# An antibody interface on a PadR family regulator

The surface covered by this antibody Fv spans helices, a loop and neighbouring strands of a bacterial transcription regulator, a PadR N-terminal domain-containing protein. It offers tyrosines and prolines for packing, backbone groups for hydrogen bonds and arginines for salt bridges. All structures and binding effects here are computed predictions, not experimental measurements.

Target sequence: MKSDALRGHLDALLLATLDGGHLHGYAIIEALQLRSGGALTLPTGTVYPALRRLETAGLVAGEWSTVGGRRRRTYRLTKAGQRALAAERTAWREFTTAIEGVLGGGPWPAQA

Starting antibody: VH: QVQLQESGPGLVKPSETLSLTCTVSGFSVSDDLLHWVRQAPGKGLEWLGVIFGDDFDAYNTPFTSRLTISVDTSKNQFSLKLSSVTAADTAVYYCARGLDTDFNHWGQGTLVTVSS VL: EIVLTQSPDFQSVTPKEKVTITCRASQSVYNLLHWYQQKPDQSPKLLIKHATELASGIPSRFSGSGSGTDFTLTINSLEAEDAATYYCQQHNSEIATFGQGTKLEIK

Numbering is sequential along each chain, and residues with no heavy-chain or light-chain label belong to the target. Each step changes the incumbent, the best design so far.

## The third loops and their neighbours

Step 1 makes heavy-chain L99P and light-chain E94L, and predicted affinity is sharply down. The original leucine only grazes Gly45, while the glutamate packs against Tyr26 and forms a salt bridge with Arg72. The variant cannot be placed reliably, so lost charge pairing and a proline-constrained loop are only possible causes.

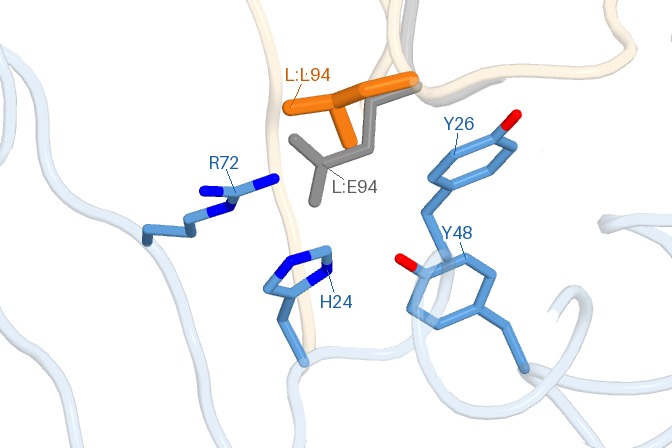
Light-chain E94L is laid onto the earlier pose near target Tyr26, Tyr48 and Arg72, with the old side chain gray, the new orange and target residues blue. In every panel, a dashed line is a polar contact in that particular model; some don't hold up in repeat predictions, and the text doesn't count them.

If the binder takes heavy-chain D100E and light-chain N92E in step 2, it is expected to bind far less strongly. The aspartate rests against Pro43, and the asparagine brushes Tyr26 and Gln33. Longer acidic side chains may fit poorly here, though no dependable structure shows how.

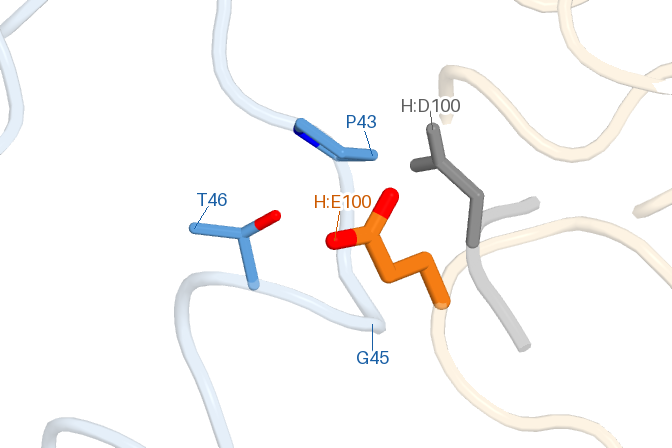
Heavy-chain D100E is shown with target Pro43, Gly45 and Thr46.

Predicted affinity after step 3, heavy-chain S30D with light-chain S93W/E94F, stands far below the incumbent's. The heavy-chain serine has a backbone hydrogen bond with Arg52, and both light-chain positions lie by Tyr26. The new contacts are uncertain, but two aromatic side chains could crowd that tyrosine, and neither can replace the Arg72 salt bridge.

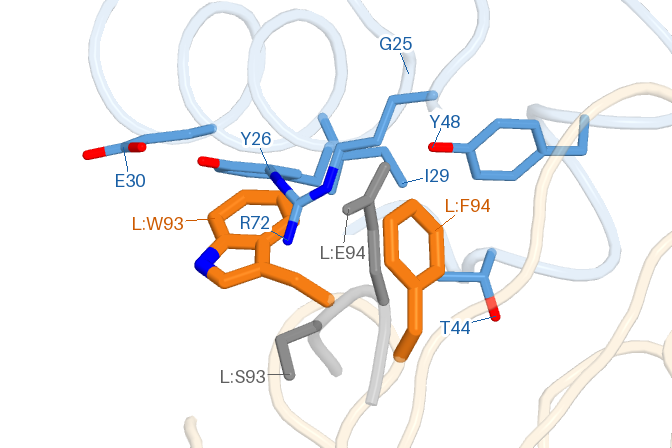
Light-chain S93W/E94F appears near target Tyr26, Thr44, Tyr48 and Arg72.

Step 4 makes light-chain Y30F/N92H, and predicted affinity is down. One change removes the hydroxyl from a ring lying against Gln33 and Thr41; the other enlarges a residue near Tyr26 and Gln33. Without a trustworthy model of the complex, the cause remains open.

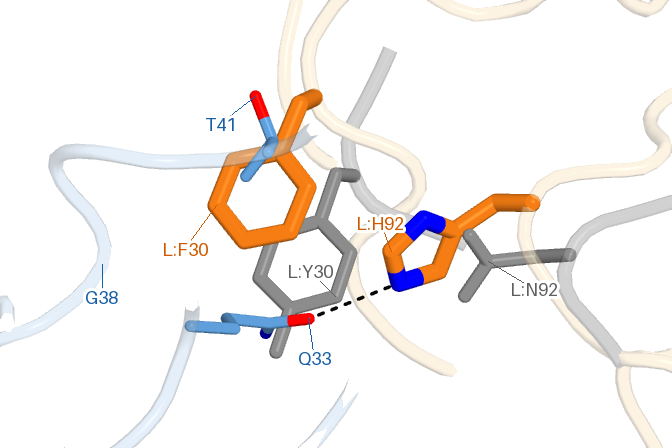
Light-chain Y30F/N92H is shown with target Gln33, Gly38 and Thr41.

## The arginines and the Thr41 loop

With heavy-chain F52W/D55K in step 5, the binder is expected to bind far less strongly, so the starting design remains the incumbent. The phenylalanine sits against Tyr48, Pro49 and Arg52, and the aspartate pairs with Arg52 despite nearby Glu55. The variant's placement is unresolved; excess bulk or a positive charge facing the arginine could be responsible.

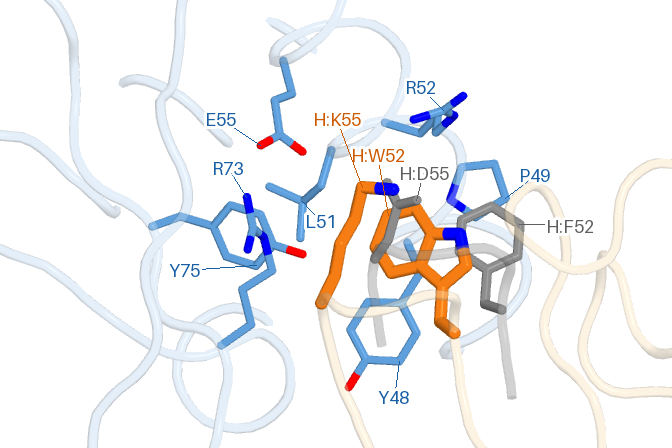
Heavy-chain F52W/D55K appears among target Tyr48, Pro49, Arg52 and Glu55.

Predicted affinity after step 6, heavy-chain S30K with light-chain N31Y, stands above the incumbent's, and both changes carry forward. Where asparagine scarcely reaches Thr41, tyrosine packs against it and hydrogen-bonds to its backbone. The lysine retains the backbone bond with Arg52 but brings like charges together, making the tyrosine the likelier contributor, although neither is tested alone.

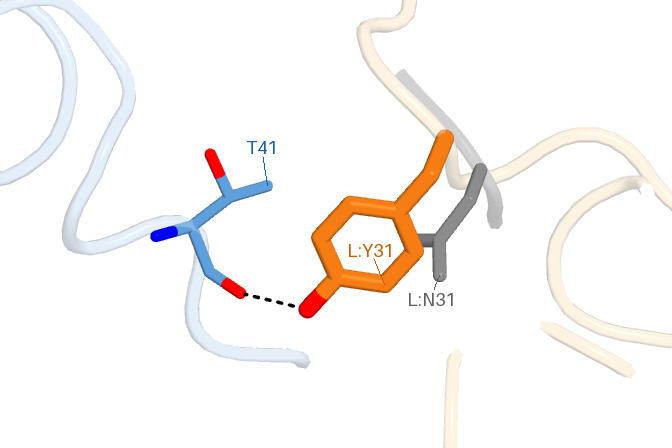
Light-chain N31Y is shown beside target Thr41.

Step 7 makes heavy-chain Y59F/L99N and light-chain A96W; predicted affinity is up, and this becomes the incumbent. The changed residues explain little: the first loses a glancing contact with Arg70, the second loses a backbone bond with Gly45, and the tryptophan just reaches Thr44. Elsewhere, heavy-chain Leu33 gains packing against Gly45, heavy-chain Asp57 a backbone hydrogen bond with Arg70, and heavy-chain Asp100 a hydrogen bond to Thr46. The loops may have settled differently.

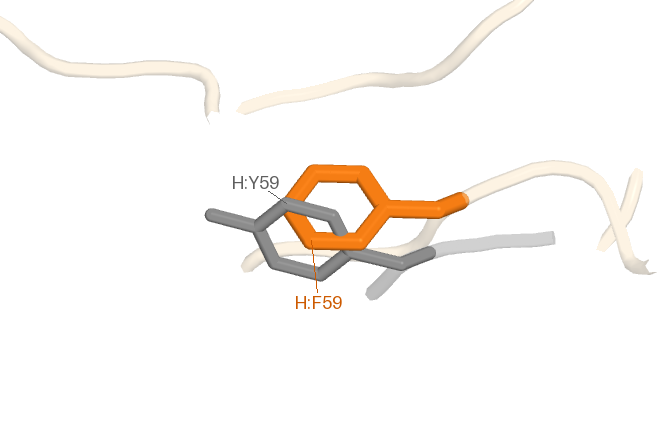
Heavy-chain Y59F is shown with no target residue close enough to draw.

If the binder takes heavy-chain A58E/F103D and light-chain N92S in step 8, it is expected to bind more strongly, and all three are kept. The glutamate forms a salt bridge with Arg70, which alanine cannot do, a plausible but unisolated benefit. The new aspartate has no stable target contact, and the serine preserves a backbone bond with Tyr26. Heavy-chain Asp55 gains contacts with Arg73 and Tyr75, while heavy-chain Asp31 loses its salt bridge with Arg52.

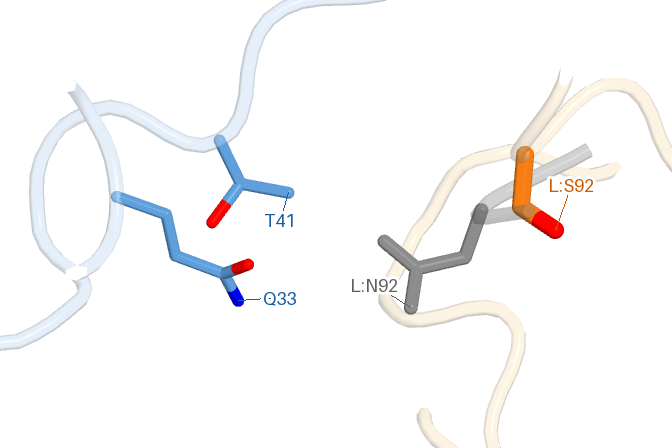
Light-chain N92S appears with target Gln33 and Thr41.

Predicted affinity after step 9, heavy-chain N99L with light-chain Y31N/T52D, stands below the incumbent's. Removing the tyrosine gives up its packing and hydrogen bond at Thr41, and neither the leucine nor the aspartate engages the target steadily. Heavy-chain Asp55 also loses Arg73 and Tyr75, so the cost may be spread across both chains.

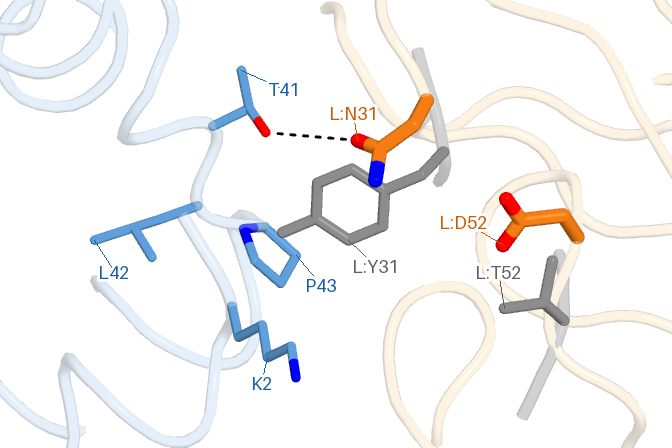
Light-chain Y31N/T52D is shown with target Lys2, Thr41, Leu42 and Pro43.

## Around Tyr48 and Tyr26

Step 10 makes heavy-chain L33S/F52I/G98N, and predicted affinity is steeply down. In the incumbent, the leucine covers Thr44 and Tyr48, the phenylalanine covers Tyr48 and Arg52, and the glycine skims Gly45. No reliable arrangement emerges, but smaller side chains at the first two positions could leave Tyr48 poorly packed.

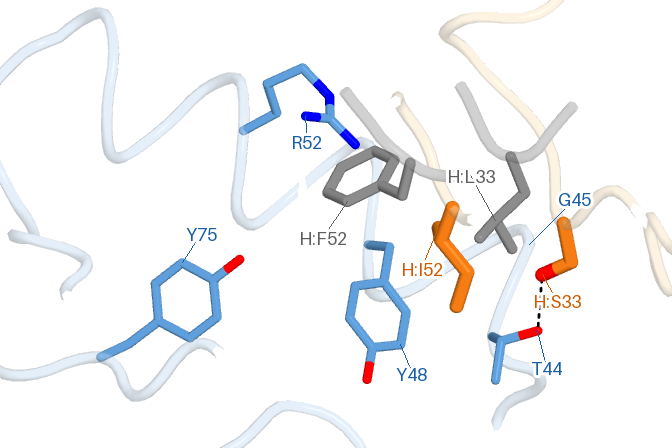
Heavy-chain L33S/F52I appears near target Thr44, Gly45, Tyr48 and Arg52.

Given heavy-chain F56Y and light-chain Y30F in step 11, the binder is expected to bind about as strongly, and the incumbent stays. The heavy-chain ring trades Tyr48 for Arg72. The light-chain ring loses its hydrogen bond to Gln33 but still lies against Gln33 and Thr41. That bond may matter little, or new contacts between heavy-chain Asp57 and Arg70 may compensate.

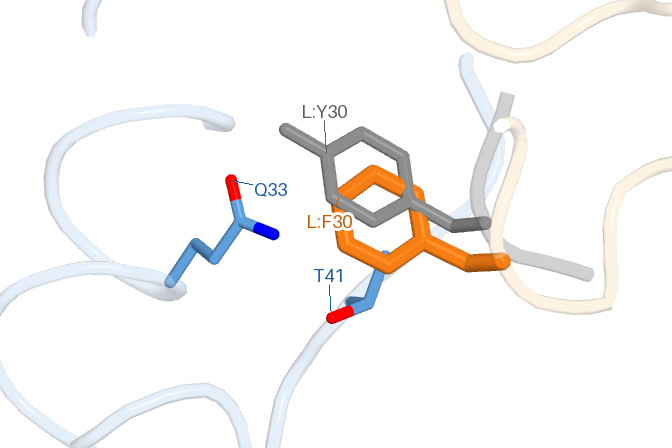
Light-chain Y30F is shown beside target Gln33 and Thr41.

Predicted affinity after step 12, light-chain E53N/S93N/E94Y, stands below the incumbent's. The first change adds only a faint contact with Lys2. Replacing the serine loosens packing against Tyr26 and removes a backbone bond with Thr44, while the new tyrosine keeps Tyr26 but loses the glutamate's packing and hydrogen bond at Tyr48. These losses probably outweigh the contacts gained elsewhere.

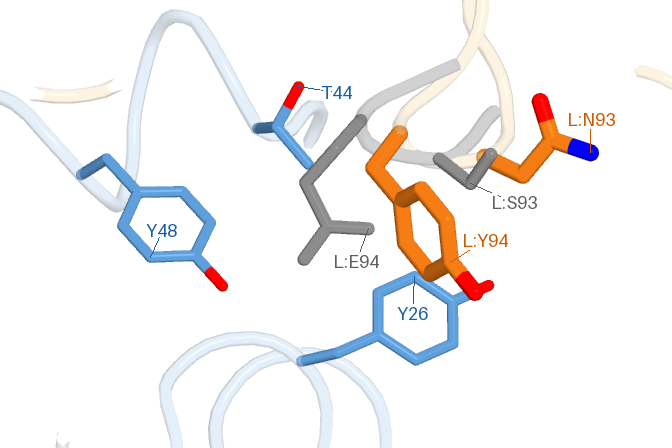
Light-chain S93N/E94Y appears with target Tyr26, Thr44 and Tyr48.

Step 13 makes light-chain H91N/E94W, and predicted affinity is sharply down. The asparagine loses the histidine's slight contact with Thr44. Tryptophan packs against Tyr26, Tyr48 and Arg72 but lacks the glutamate's hydrogen bond to Tyr48, suggesting that extra packing may not replace a well-placed polar group.

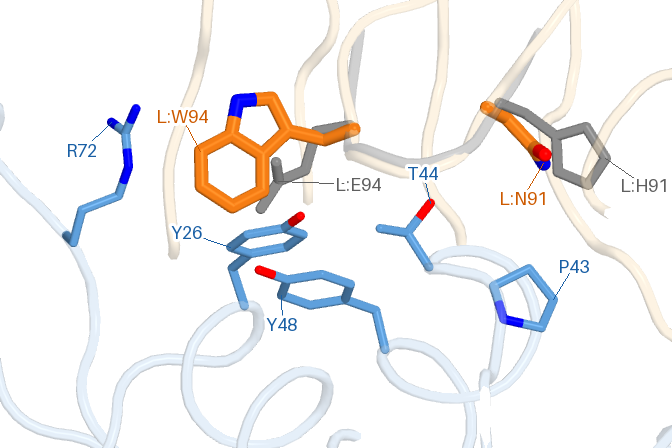
Light-chain H91N/E94W is shown among target Tyr26, Pro43, Thr44, Tyr48 and Arg72.

## From Arg52 back to Thr41

If the binder takes heavy-chain D55E/G98N and light-chain Y31N in step 14, it is expected to bind far less strongly. The longer acid keeps the Arg52 salt bridge and adds one with Arg73, but loses the hydrogen bond to Tyr75. The light chain's tyrosine contacts at position 31 disappear as well. Replacing the glycine yields only light contact with Thr44 and Gly45 and might strain the loop.

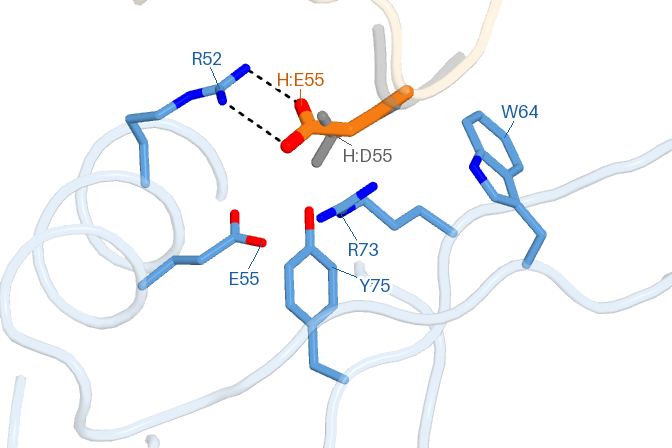
Heavy-chain D55E appears with target Arg52, Glu55, Trp64, Arg73 and Tyr75.

Predicted affinity after step 15, heavy-chain D31W/L33T, stands below the incumbent's. Tryptophan rests against Arg52, as the aspartate does. Threonine keeps Tyr48 but no longer packs against Thr44, so its shorter reach may account for the decline.

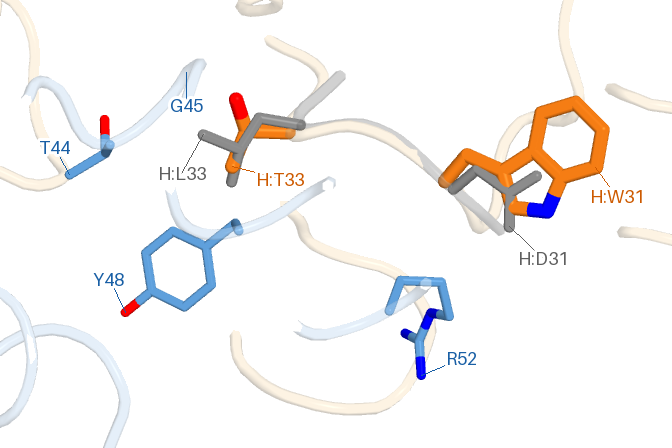
Heavy-chain D31W/L33T is shown near target Thr44, Gly45, Tyr48 and Arg52.

Step 16 makes heavy-chain K30S and light-chain Y31N/H91F, and predicted affinity is steeply down. The changes remove the lysine by Arg52, the tyrosine on Thr41 and a histidine skirting Pro43 and Thr44. Losing the tyrosine fits earlier declines, but the modelled complex is too uncertain to establish a cause.

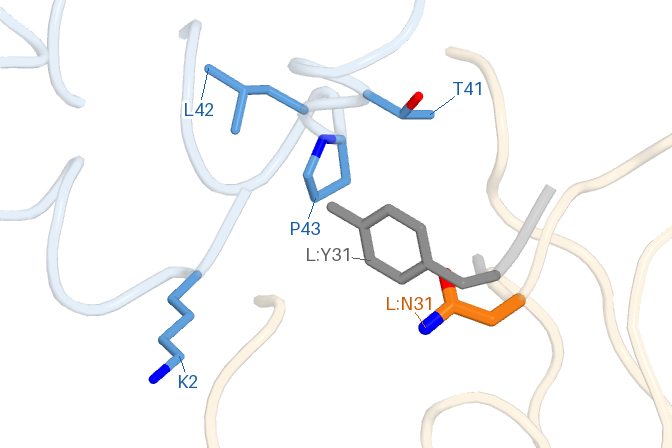
Light-chain Y31N appears with target Lys2, Thr41, Leu42 and Pro43.

## The whole interface

The best design is the incumbent from step 8, carrying heavy-chain S30K/A58E/Y59F/L99N/F103D and light-chain N31Y/N92S/A96W. It is predicted to bind far better than the start, with moderate confidence in the modelled interface.

Final antibody: VH: QVQLQESGPGLVKPSETLSLTCTVSGFSVKDDLLHWVRQAPGKGLEWLGVIFGDDFDEFNTPFTSRLTISVDTSKNQFSLKLSSVTAADTAVYYCARGNDTDDNHWGQGTLVTVSS VL: EIVLTQSPDFQSVTPKEKVTITCRASQSVYYLLHWYQQKPDQSPKLLIKHATELASGIPSRFSGSGSGTDFTLTINSLEAEDAATYYCQQHSSEIWTFGQGTKLEIK

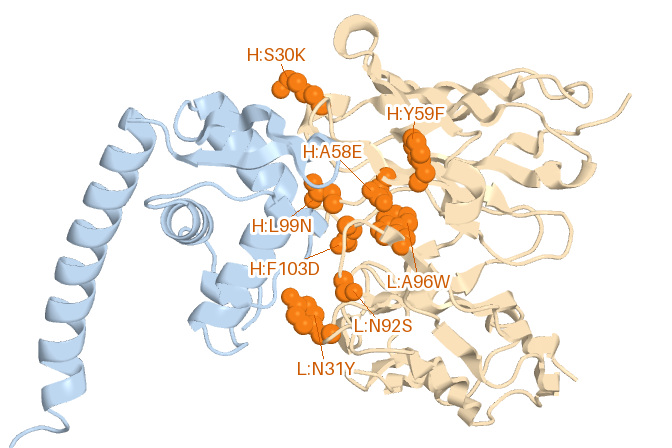
The final complex shows the target in pale blue, the binder in pale orange and side chains that differ from the start as orange spheres.

Because every step combines changes, preferences at single positions are inferences. On the heavy chain, the predictions favor hydrophobic packing against Tyr48 from leucine at 33 and phenylalanine at 52. They also favor aspartate at 55 for Arg52 and Tyr75, glutamate at 58 for Arg70, and aspartate at 100 beside Pro43 and Gly45.

On the light chain, they favor an aromatic ring at 30, tyrosine at 31 for Thr41, small serines at 92 and 93 beside Tyr26, and glutamate at 94 to hydrogen-bond with Tyr48.

The predictions argue against shrinking the heavy-chain packing residues, replacing heavy-chain Gly98 with asparagine, lengthening heavy-chain Asp55 or reversing its charge, removing light-chain Tyr31, and exchanging light-chain Glu94 for a hydrophobic or aromatic side chain.